# Remodelling a nanobody against an IDEAL domain protein

The target is an IDEAL domain-containing protein from Bacillaceae.

Target sequence: MNSNFITLKSFEYELNCNCPERHPIYFSAGDILTIEEERRYVDGMGWYVLITINDEYNMFMFLEDIEHLRMKGTICAISDLDLRINYLRFKVNEALDTRDKEAFLIFSSELGKVMNLREGLVS

Starting nanobody (VHH), numbered sequentially along the chain: QLQLVESGGGLVQAGGSLRLSCTASGSTYRMGWFRQGPGKEREFVAVIYTLSGSTYYVDSVKGRFTISRDNAKNTLYLQMNSLKSEDTAVYYCAASTGFGFNFRYWGKGTRVTVSS

Co-folded model of the target and the binder:
Amino acid sequence: MNSNFITLKSFEYELNCNCPERHPIYFSAGDILTIEEERRYVDGMGWYVLITINDEYNMFMFLEDIEHLRMKGTICAISDLDLRINYLRFKVNEALDTRDKEAFLIFSSELGKVMNLREGLVS
Amino acid sequence: QLQLVESGGGLVQAGGSLRLSCTASGSTYRMGWFRQGPGKEREFVAVIYTLSGSTYYVDSVKGRFTISRDNAKNTLYLQMNSLKSEDTAVYYCAASTGFGFNFRYWGKGTRVTVSS
């Protein structure tokens, strides 16, 4: 099973620390997140899973946060990336057929970004 | 600035019930209840995720407390049943607007006293 995700849009993630000053961890488009087997249940937050970032750094994320990031299209399972590209191609063609300028600009921009990221994975 | 205003605290006999409310002035990602008993550190009680509706509770309140949210009123509730003396605390409403374990926004708290 492929547990690798690619970041499509930048986001911030705040760690669980009792620090008076907080510095979020910043993720950029192209960052690779691998969900590992180690999990911890945290009272009040649910399951906290170990992830590896770009094969270099480890941290924990809540499963609820990962699901929300996926639902909003901020991250995408690498195994789903070709399907997402196909969906975006369909939405661009649909916008052209219906002469919807706003939809065309939104989806064509997103398609270009996702295709660039996917091409980077082949190298 | 997101503001949180709690209400519903008071004095109640053991075995009784109370319902706490918390109104948020803006959008939230996650809302919850925390409490601080006399001489103790603040502890988690319950949380609800705004979009999924998923809820989580500390073990000591499972089956007795129910967290819920009225999206139209932007109001968080805590239904507390079968109250015990160890539930005596100041209850705080808390919220997050971003990912990670970060409850940045806190109400002033509402006091719950459970008498035997």
């Amino acid at each position: 099973m492929n547990s690798n995700f690619i970041t499509l849009k930048s986001f911030e993630y705040e760690l669980n620390c009792n620090c008076p000053e907080r510095h979020p961890i910043y993720f950029s488009a192209g960052d690779i997140l691998t969900i590992e087997e180690e999990r911890r249940y945290v009272d009040g937050m649910g399951w906290y899973v170990l992830i590896t970032i770009n094969d270099e750094y480890n941290m924990f994320m809540f499963l609820e946060d990962i699901e929300h990031l996926r639902m909003k299209g901020t991250i995408c399972a690498i195994s789903d990336l070709d399907l997402r590209i196909n969906y975006l191609r369909f939405k661009v063609n649909e916008a052209l057929d219906t002469r919807d300028k706003e939809a065309f600009l939104i989806f064509s921009s997103e398609l270009g970004k996702v295709m660039n990221l996917r091409e980077g994975l082949v190298s | 600035q997101l503001q949180l205003v709690e209400s519903g605290g008071g004095l109640v006999q053991a075995g009784g019930s109370l319902r706490l409310s918390c109104t948020a002035s803006g959008s939230t990602y996650r809302m919850g209840w925390f409490r601080q008993g006399p001489g103790k550190e603040r502890e988690f009680v319950a949380v609800i995720y705004t979009l999924s509706g998923s809820t989580y509770y500390v073990d000591s309140v499972k089956g007795r407390f129910t967290i819920s949210r009225d999206n139209a009123k932007n109001t968080l509730y805590l239904q507390m049943n079968s109250l015990k003396s160890e539930d005596t605390a100041v209850y705080y409403c808390a919220a997050s607007t971003g990912f990670g374990f970060n409850f940045r926004y806190w109400g002033k708290g509402t006091r719950v006293t459970v008498s035997s």

Every complex described here is a computed model, and every binding outcome is a prediction rather than a measurement.

## Trial 1: Tyr29 to histidine, Phe99 to leucine

The binder takes histidine in place of Tyr29 and leucine in place of Phe99, and predicted affinity is higher. His29 keeps the hydrogen bond to target Asp65 and still rests against His68, though without hydrogen bonding to it. Leu99 meets the same target residues as the phenylalanine (Tyr13, Asp65, His68 and Leu69) and preserves the backbone pairing with Glu14.

Elsewhere, binder Leu51 now reaches target Lys72, and binder Phe101 reaches target Val42. The smaller side chains may let the surfaces settle closer, but neither swap can be credited alone. This design becomes the parent.

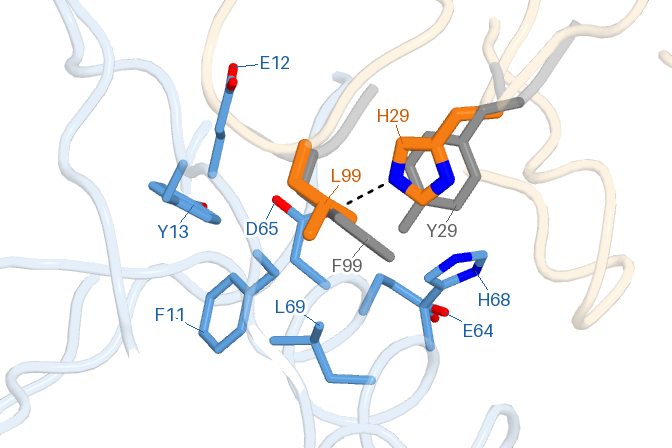
Leu99 and His29 near target Tyr13, Asp65 and His68, with old side chains gray, new ones orange and target residues blue. The close-ups each come from a single predicted structure, whose polar contacts are dashed; a bond that most other predictions lack is treated as absent in the text.

## Trial 2: Tyr49 to tryptophan, Phe101 to tyrosine

With tryptophan in place of Tyr49 and tyrosine in place of Phe101, predicted affinity is about the same. Position 49 trades a hydrogen bond to the backbone of target Met45 for broader packing across Phe62, Glu64 and Asp65. Tyr101 sits much like the phenylalanine but loses target Val42. Binder Phe44 and Val47 close in on target Met45, while binder Arg30 loses both that residue and its salt bridge to Asp65. Gains and losses seem to cancel, and the parent stays.

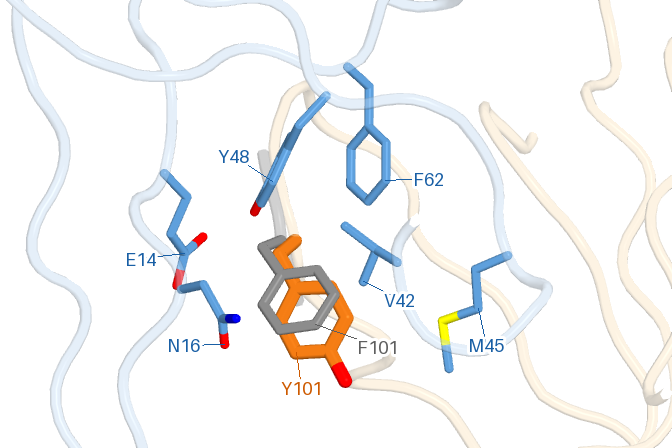
Tyrosine in place of Phe101, among target Glu14, Asn16, Met45 and Phe62.

## Trial 3: Ser54 to phenylalanine, Phe101 to tyrosine

Phenylalanine in place of Ser54, with tyrosine in place of Phe101, comes out behind in the prediction. The serine's hydrogen bond to target Glu64 gives way to simple packing, and Tyr101 again loses target Val42. A nonpolar ring is plausibly a poor neighbour for a carboxylate, though the swaps are not tested separately.

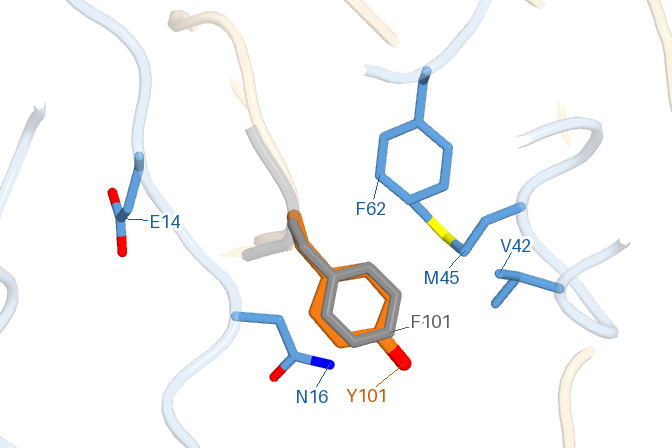
Tyrosine in place of Phe101, beside target Asn16, Val42 and Met45.

## Trial 4: His29 to arginine, Tyr49 to lysine

Arginine in place of His29 and lysine in place of Tyr49 make predicted affinity much lower. Positive charges look attractive near target Glu64 and Asp65, yet the model cannot place this binder reliably. Flexible chains may be poor substitutes for the rings that lie against target His68 and Glu64 in the parent.

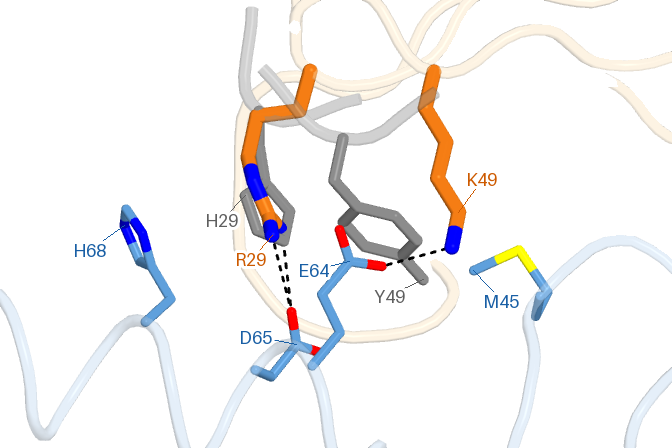
Binder Lys49 and Arg29 with target Met45, Glu64, Asp65 and His68.

## Trial 5: Arg30 to histidine, Leu99 to lysine

Given histidine in place of Arg30 and lysine in place of Leu99, the binder falls far behind in the prediction. No dependable complex emerges, so we can only reason from the parent. There, Arg30 forms a salt bridge with target Asp65, and Leu99 lies against target Tyr13 and Leu69, where burying a lysine's charge would probably be costly.

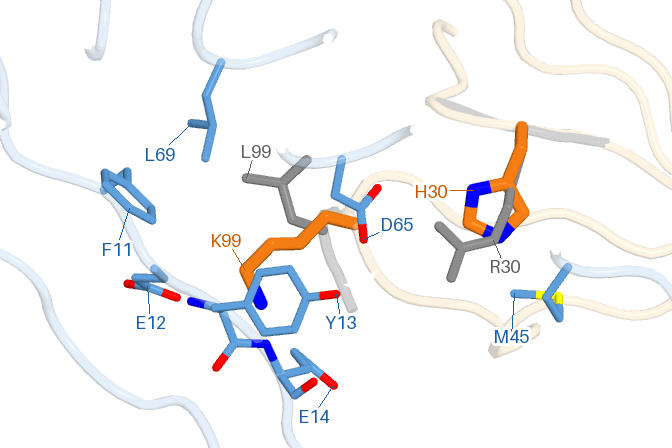
Binder Lys99 and His30, overlaid on the parent's pose near target Tyr13, Asp65 and Leu69.

## Trial 6: Ser54 to arginine, Arg104 to histidine

Arginine in place of Ser54 and histidine in place of Arg104 leave the prediction essentially level. Position 54 exchanges its hydrogen bond to target Glu64 for a salt bridge, while position 104 makes the opposite exchange at target Glu14. Histidine also removes a positive charge from beside target Arg22. These effects may offset one another, and neither swap is kept.

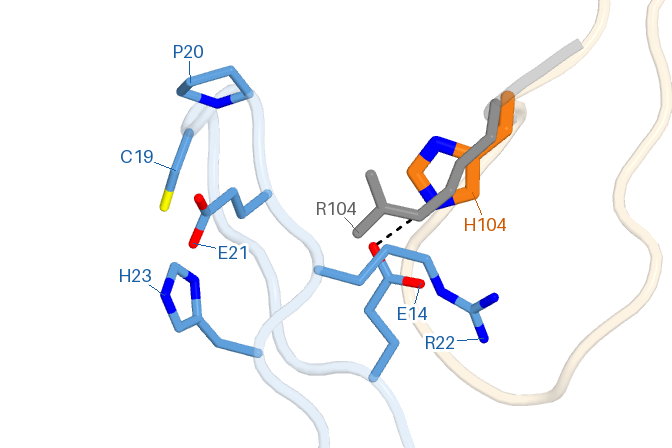
Histidine in place of Arg104, near target Glu14 and Arg22.

## Trial 7: Leu99 to asparagine, Gly100 to threonine

With asparagine in place of Leu99 and threonine in place of Gly100, predicted affinity is far lower, and the binder's position becomes uncertain. Asparagine is close to leucine in size but brings a polar amide to a largely hydrophobic patch. Gly100 hydrogen bonds to target Asp65 through its backbone, an approach that a branched side chain could obstruct. Either swap could be responsible.

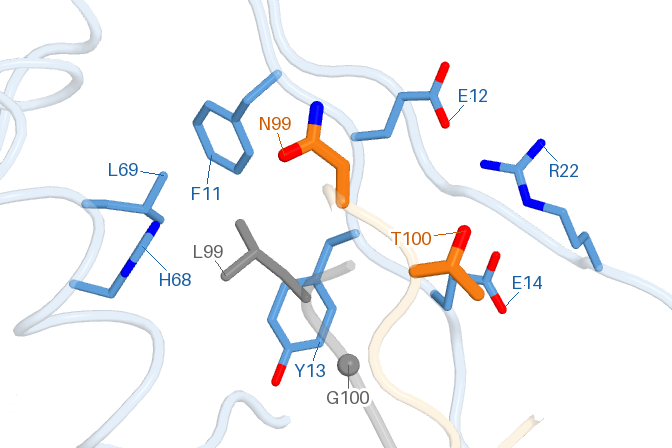
Binder Asn99 and Thr100, superimposed on the parent's pose beside target Tyr13, Glu14 and Leu69.

## Trial 8: Tyr49 and Ser54 to arginine, Phe101 to tyrosine

This trial puts arginine in place of both Tyr49 and Ser54, and tyrosine in place of Phe101. It comes out far behind in the prediction, with no trustworthy docking. Arg54 and Tyr101 have each appeared in variants that matched the parent, so suspicion falls on Arg49. As with lysine, the loss of an aromatic ring against target Glu64 may outweigh any charge attraction.

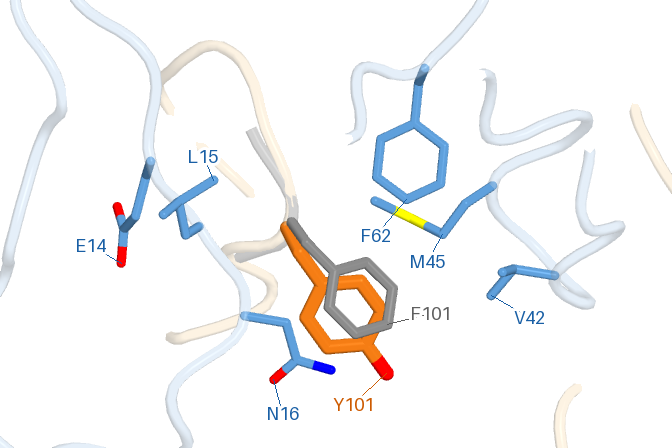
Tyrosine in place of Phe101, with target Glu14, Leu15, Asn16 and Phe62.

## Trial 9: Arg30 to glutamate, Gly100 to serine, Phe103 to tyrosine

The swaps are glutamate in place of Arg30, serine in place of Gly100 and tyrosine in place of Phe103. Predicted affinity is much lower, and the model settles on no clear arrangement. Judging from the parent, Glu30 would face the like charge of target Asp65, Ser100 could crowd the backbone bond to that aspartate, and Tyr103 would bring a hydroxyl near target Met45. Their effects cannot be separated.

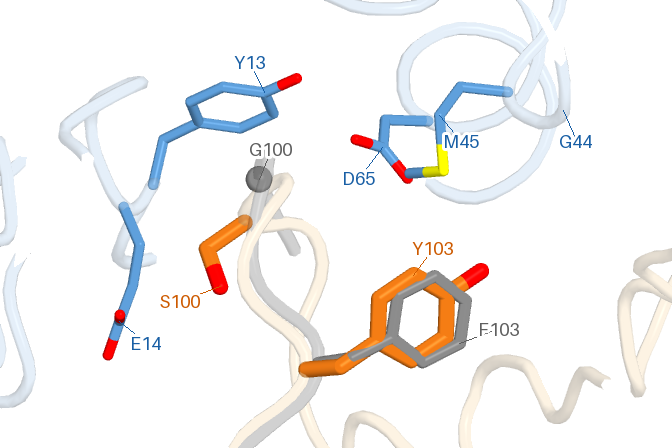
Binder Ser100 and Tyr103, laid onto the parent's pose near target Glu14, Met45 and Asp65.

## Trial 10: Tyr56 to glutamate, Arg104 to lysine

Glutamate in place of Tyr56 and lysine in place of Arg104 lower the predicted affinity. Glu56 finds a hydrogen bond to target Tyr41 but gives up the tyrosine's hold on Gly46 and Glu64. Lys104 makes no lasting contact, so the salt bridge to target Glu14 disappears, as does the hydrogen bond from binder Asn102 to that glutamate. Both patches appear to loosen.

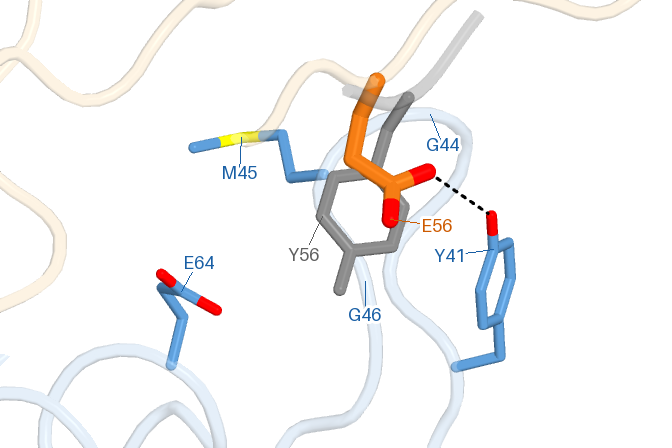
Glutamate in place of Tyr56, beside target Tyr41, Gly44, Met45 and Glu64.

## Trial 11: Gly100 to leucine, Phe101 to tyrosine

Leucine in place of Gly100, paired with tyrosine in place of Phe101, lands far behind in the prediction. The modelled placement is too uncertain to read contacts from. Since Tyr101 is tolerated in trial 2, leucine is the likelier cause. Position 100 may need glycine's small size or backbone freedom to reach target Asp65.

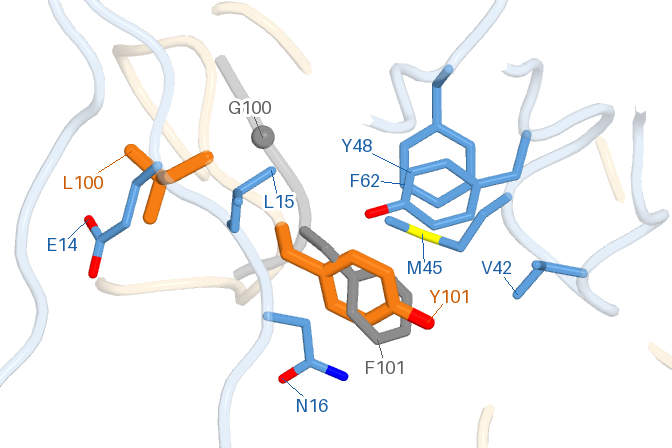
Binder Tyr101 and Leu100 with target Glu14, Asn16, Met45 and Phe62.

## Trial 12: Tyr49 to tryptophan, Phe101 to tyrosine, Arg104 to histidine

Here the binder has tryptophan in place of Tyr49, tyrosine in place of Phe101 and histidine in place of Arg104, and it comes out ahead in the prediction. Trp49 gives up the bond to the backbone of target Met45, but covers Phe62 and Glu64 and hydrogen bonds to Asp65. Tyr101 retains the phenylalanine's contacts and adds a hydrogen bond to target Asp43. His104 holds target Glu14 by a hydrogen bond, without arginine's like charge beside Arg22. Binder Phe44 and Val47 gain contact with target Met45, while binder Arg30 loses its salt bridge.

Only His104 separates this variant from trial 2, so it helps in this setting, although trial 6 suggests that the benefit depends on the accompanying swaps. All three pass into the new parent.

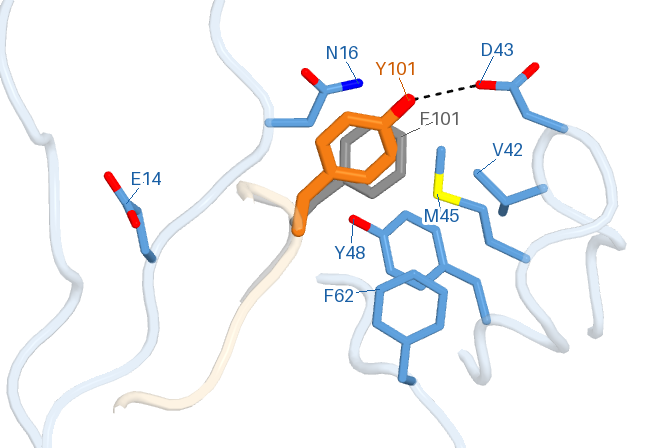
Tyrosine in place of Phe101, among target Glu14, Val42, Asp43 and Phe62.

## Trial 13: Trp49 to tyrosine, Leu99 to phenylalanine

Tyrosine in place of Trp49 and phenylalanine in place of Leu99 restore two starting residues, and predicted affinity is much lower. Position 49 loses target Phe62 and Asp65, and position 99 loses target Phe11, which leucine reaches in this parent. Binder Tyr101 drops its bond to target Asp43, which now has the like charge of binder Asp59 nearby. The salt bridge from binder Arg30 and the backbone bond to target Met45 both return, evidently without making up the difference.

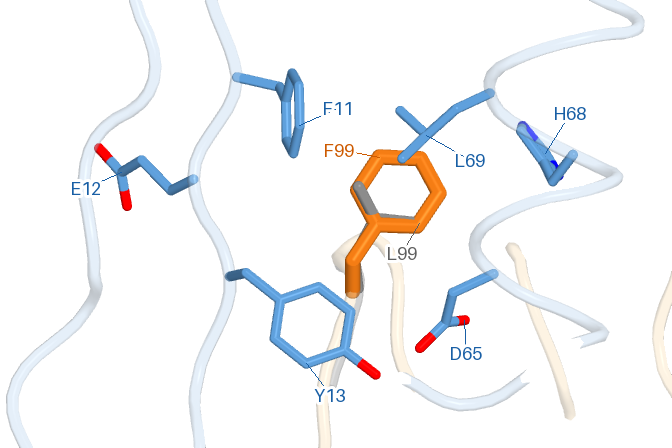
Phenylalanine in place of Leu99, against target Phe11, Tyr13, His68 and Leu69.

## Trial 14: Tyr56 to tryptophan, Leu99 to lysine

With tryptophan in place of Tyr56 and lysine in place of Leu99, the design trails far behind in the prediction and has no convincing binding mode. Tryptophan lacks the hydroxyl that tyrosine can offer target Glu64, and lysine again brings charge to the hydrophobic patch. Because both variants with Lys99 fare badly, this says little about Trp56 alone.

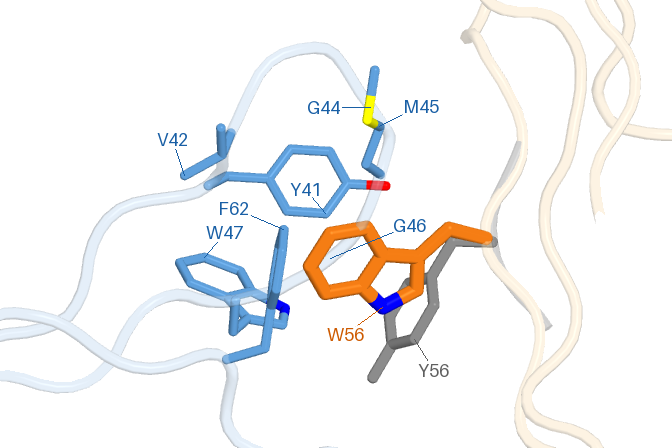
Tryptophan in place of Tyr56, overlaid on the parent's pose near target Tyr41, Met45 and Gly46.

## Trial 15: His29 to tyrosine, Leu99 to isoleucine

Tyrosine in place of His29 and isoleucine in place of Leu99 leave predicted affinity about where it was. Tyr29 engages target Asp65 and His68 much as histidine does. Ile99 keeps target Phe11, Tyr13 and Leu69, but loses His68 and the backbone pairing with Glu14. Covering the hydrophobic patch may matter more than that particular bond. The parent is retained.

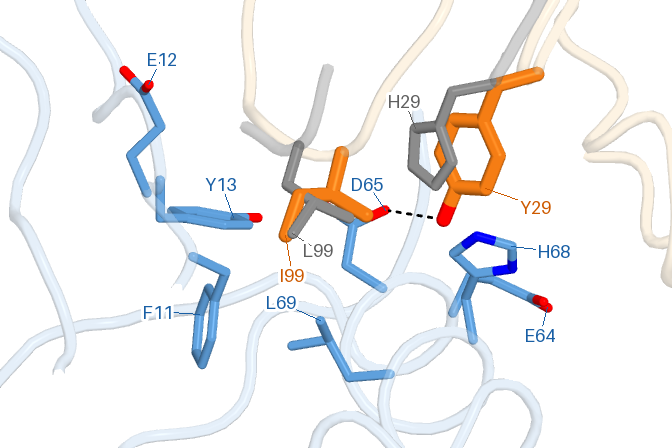
Binder Ile99 and Tyr29 with target Phe11, Tyr13, Asp65 and His68.

## Trial 16: Ser52 to threonine, Ser54 to glycine

Threonine in place of Ser52 and glycine in place of Ser54 give higher predicted affinity. Thr52 preserves the hydrogen bond to target Glu64 and, with an extra methyl group, also nestles against Glu67 and His68 on the helix. Gly54 gives up the serine's hydrogen bond and only grazes Glu64. The added packing is a plausible source of the gain, though glycine might also relax the loop. Both swaps are carried forward.

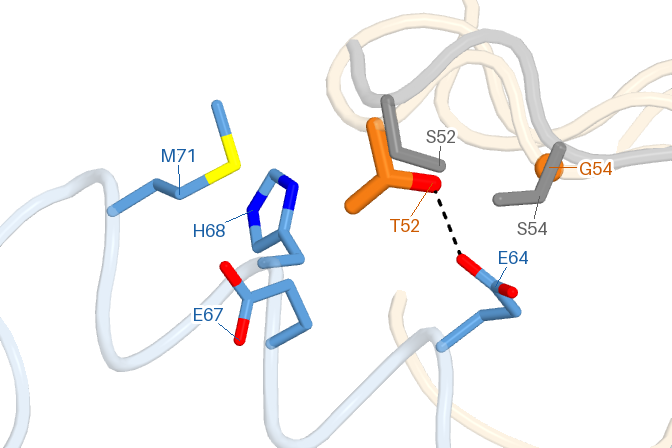
Binder Thr52 and Gly54 alongside target Glu64, Glu67, His68 and Met71.

## Trial 17: Arg30 to glutamine, Leu51 to histidine

Glutamine in place of Arg30 and histidine in place of Leu51 put the variant far behind in the prediction, with no well-defined complex. In the parent, Arg30 merely brushes target Phe62, whereas Leu51 lies along target His68, Met71 and Lys72. Disturbing the leucine's packing is the simpler explanation, but the arginine could contribute through its charge or by supporting the binder's loops.

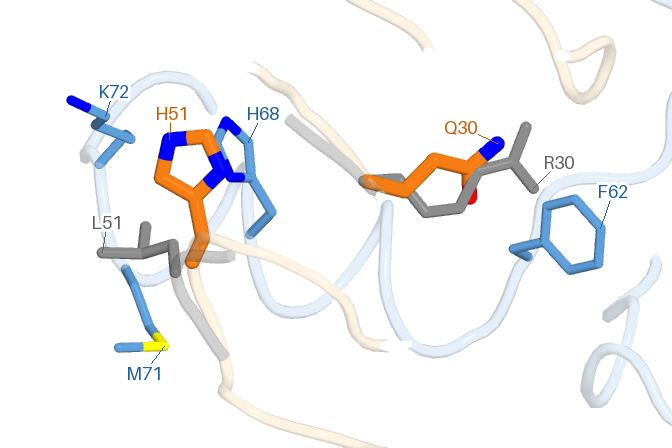
Binder His51 and Gln30, superimposed on the parent's pose near target Phe62, His68, Met71 and Lys72.

## The final design

The best design is that of trial 16, whose predicted affinity is much higher than the starting nanobody's and whose interface is modelled with confidence. It carries His29, Trp49, Thr52, Gly54, Leu99, Tyr101 and His104.

Final sequence: QLQLVESGGGLVQAGGSLRLSCTASGSTHRMGWFRQGPGKEREFVAVIWTLTGGTYYVDSVKGRFTISRDNAKNTLYLQMNSLKSEDTAVYYCAASTGLGYNFHYWGKGTRVTVSS

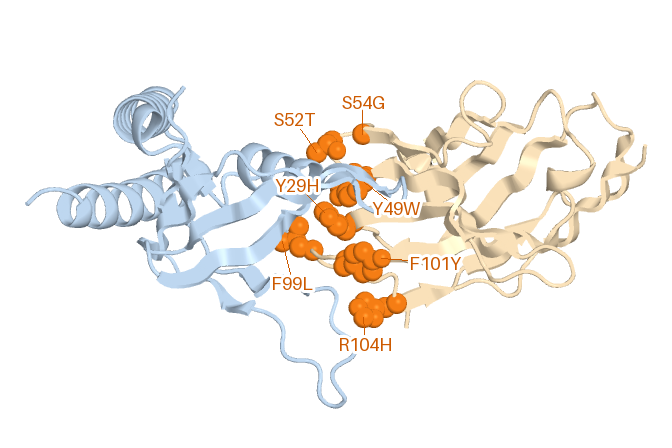
The whole final complex, with the target pale blue, the binder pale orange and side chains that differ from the start as orange spheres.

## What this target wants from a binder

Along the target's strand and loop from Phe11 to Asn16, the predictions favor hydrophobic packing with a close backbone approach. Binder position 99 does well with leucine or isoleucine against target Phe11, Tyr13 and Leu69, followed by glycine at 100 and an aromatic ring at 101. Binder Asn102 and His104 supply hydrogen bonds to target Glu14.

At the target helix, the predictions favor uncharged side chains that both pack and hydrogen bond. Binder His29 (or tyrosine) and Trp49 serve target Asp65, binder Thr52 and Tyr56 serve target Glu64, and binder Leu51 adds nonpolar contact farther along. Position 54 can do without a side chain. Nearby, target Met45 is surrounded by binder Phe44, Val47, Tyr56 and Tyr101.

The predictions disfavor variants with a polar or charged residue at binder position 99, a side chain at 100, lysine or arginine in place of the rings at 29 and 49, histidine at 51, phenylalanine at 54 or glutamate at 56. Every variant replacing Arg30 also falls far behind, even though its salt bridge is dispensable. These cautions all come from combined swaps, so each is an inference. Despite the acidic residues at this site, the modelled gains come with better packing and hydrogen bonding, and none comes with added positive charge.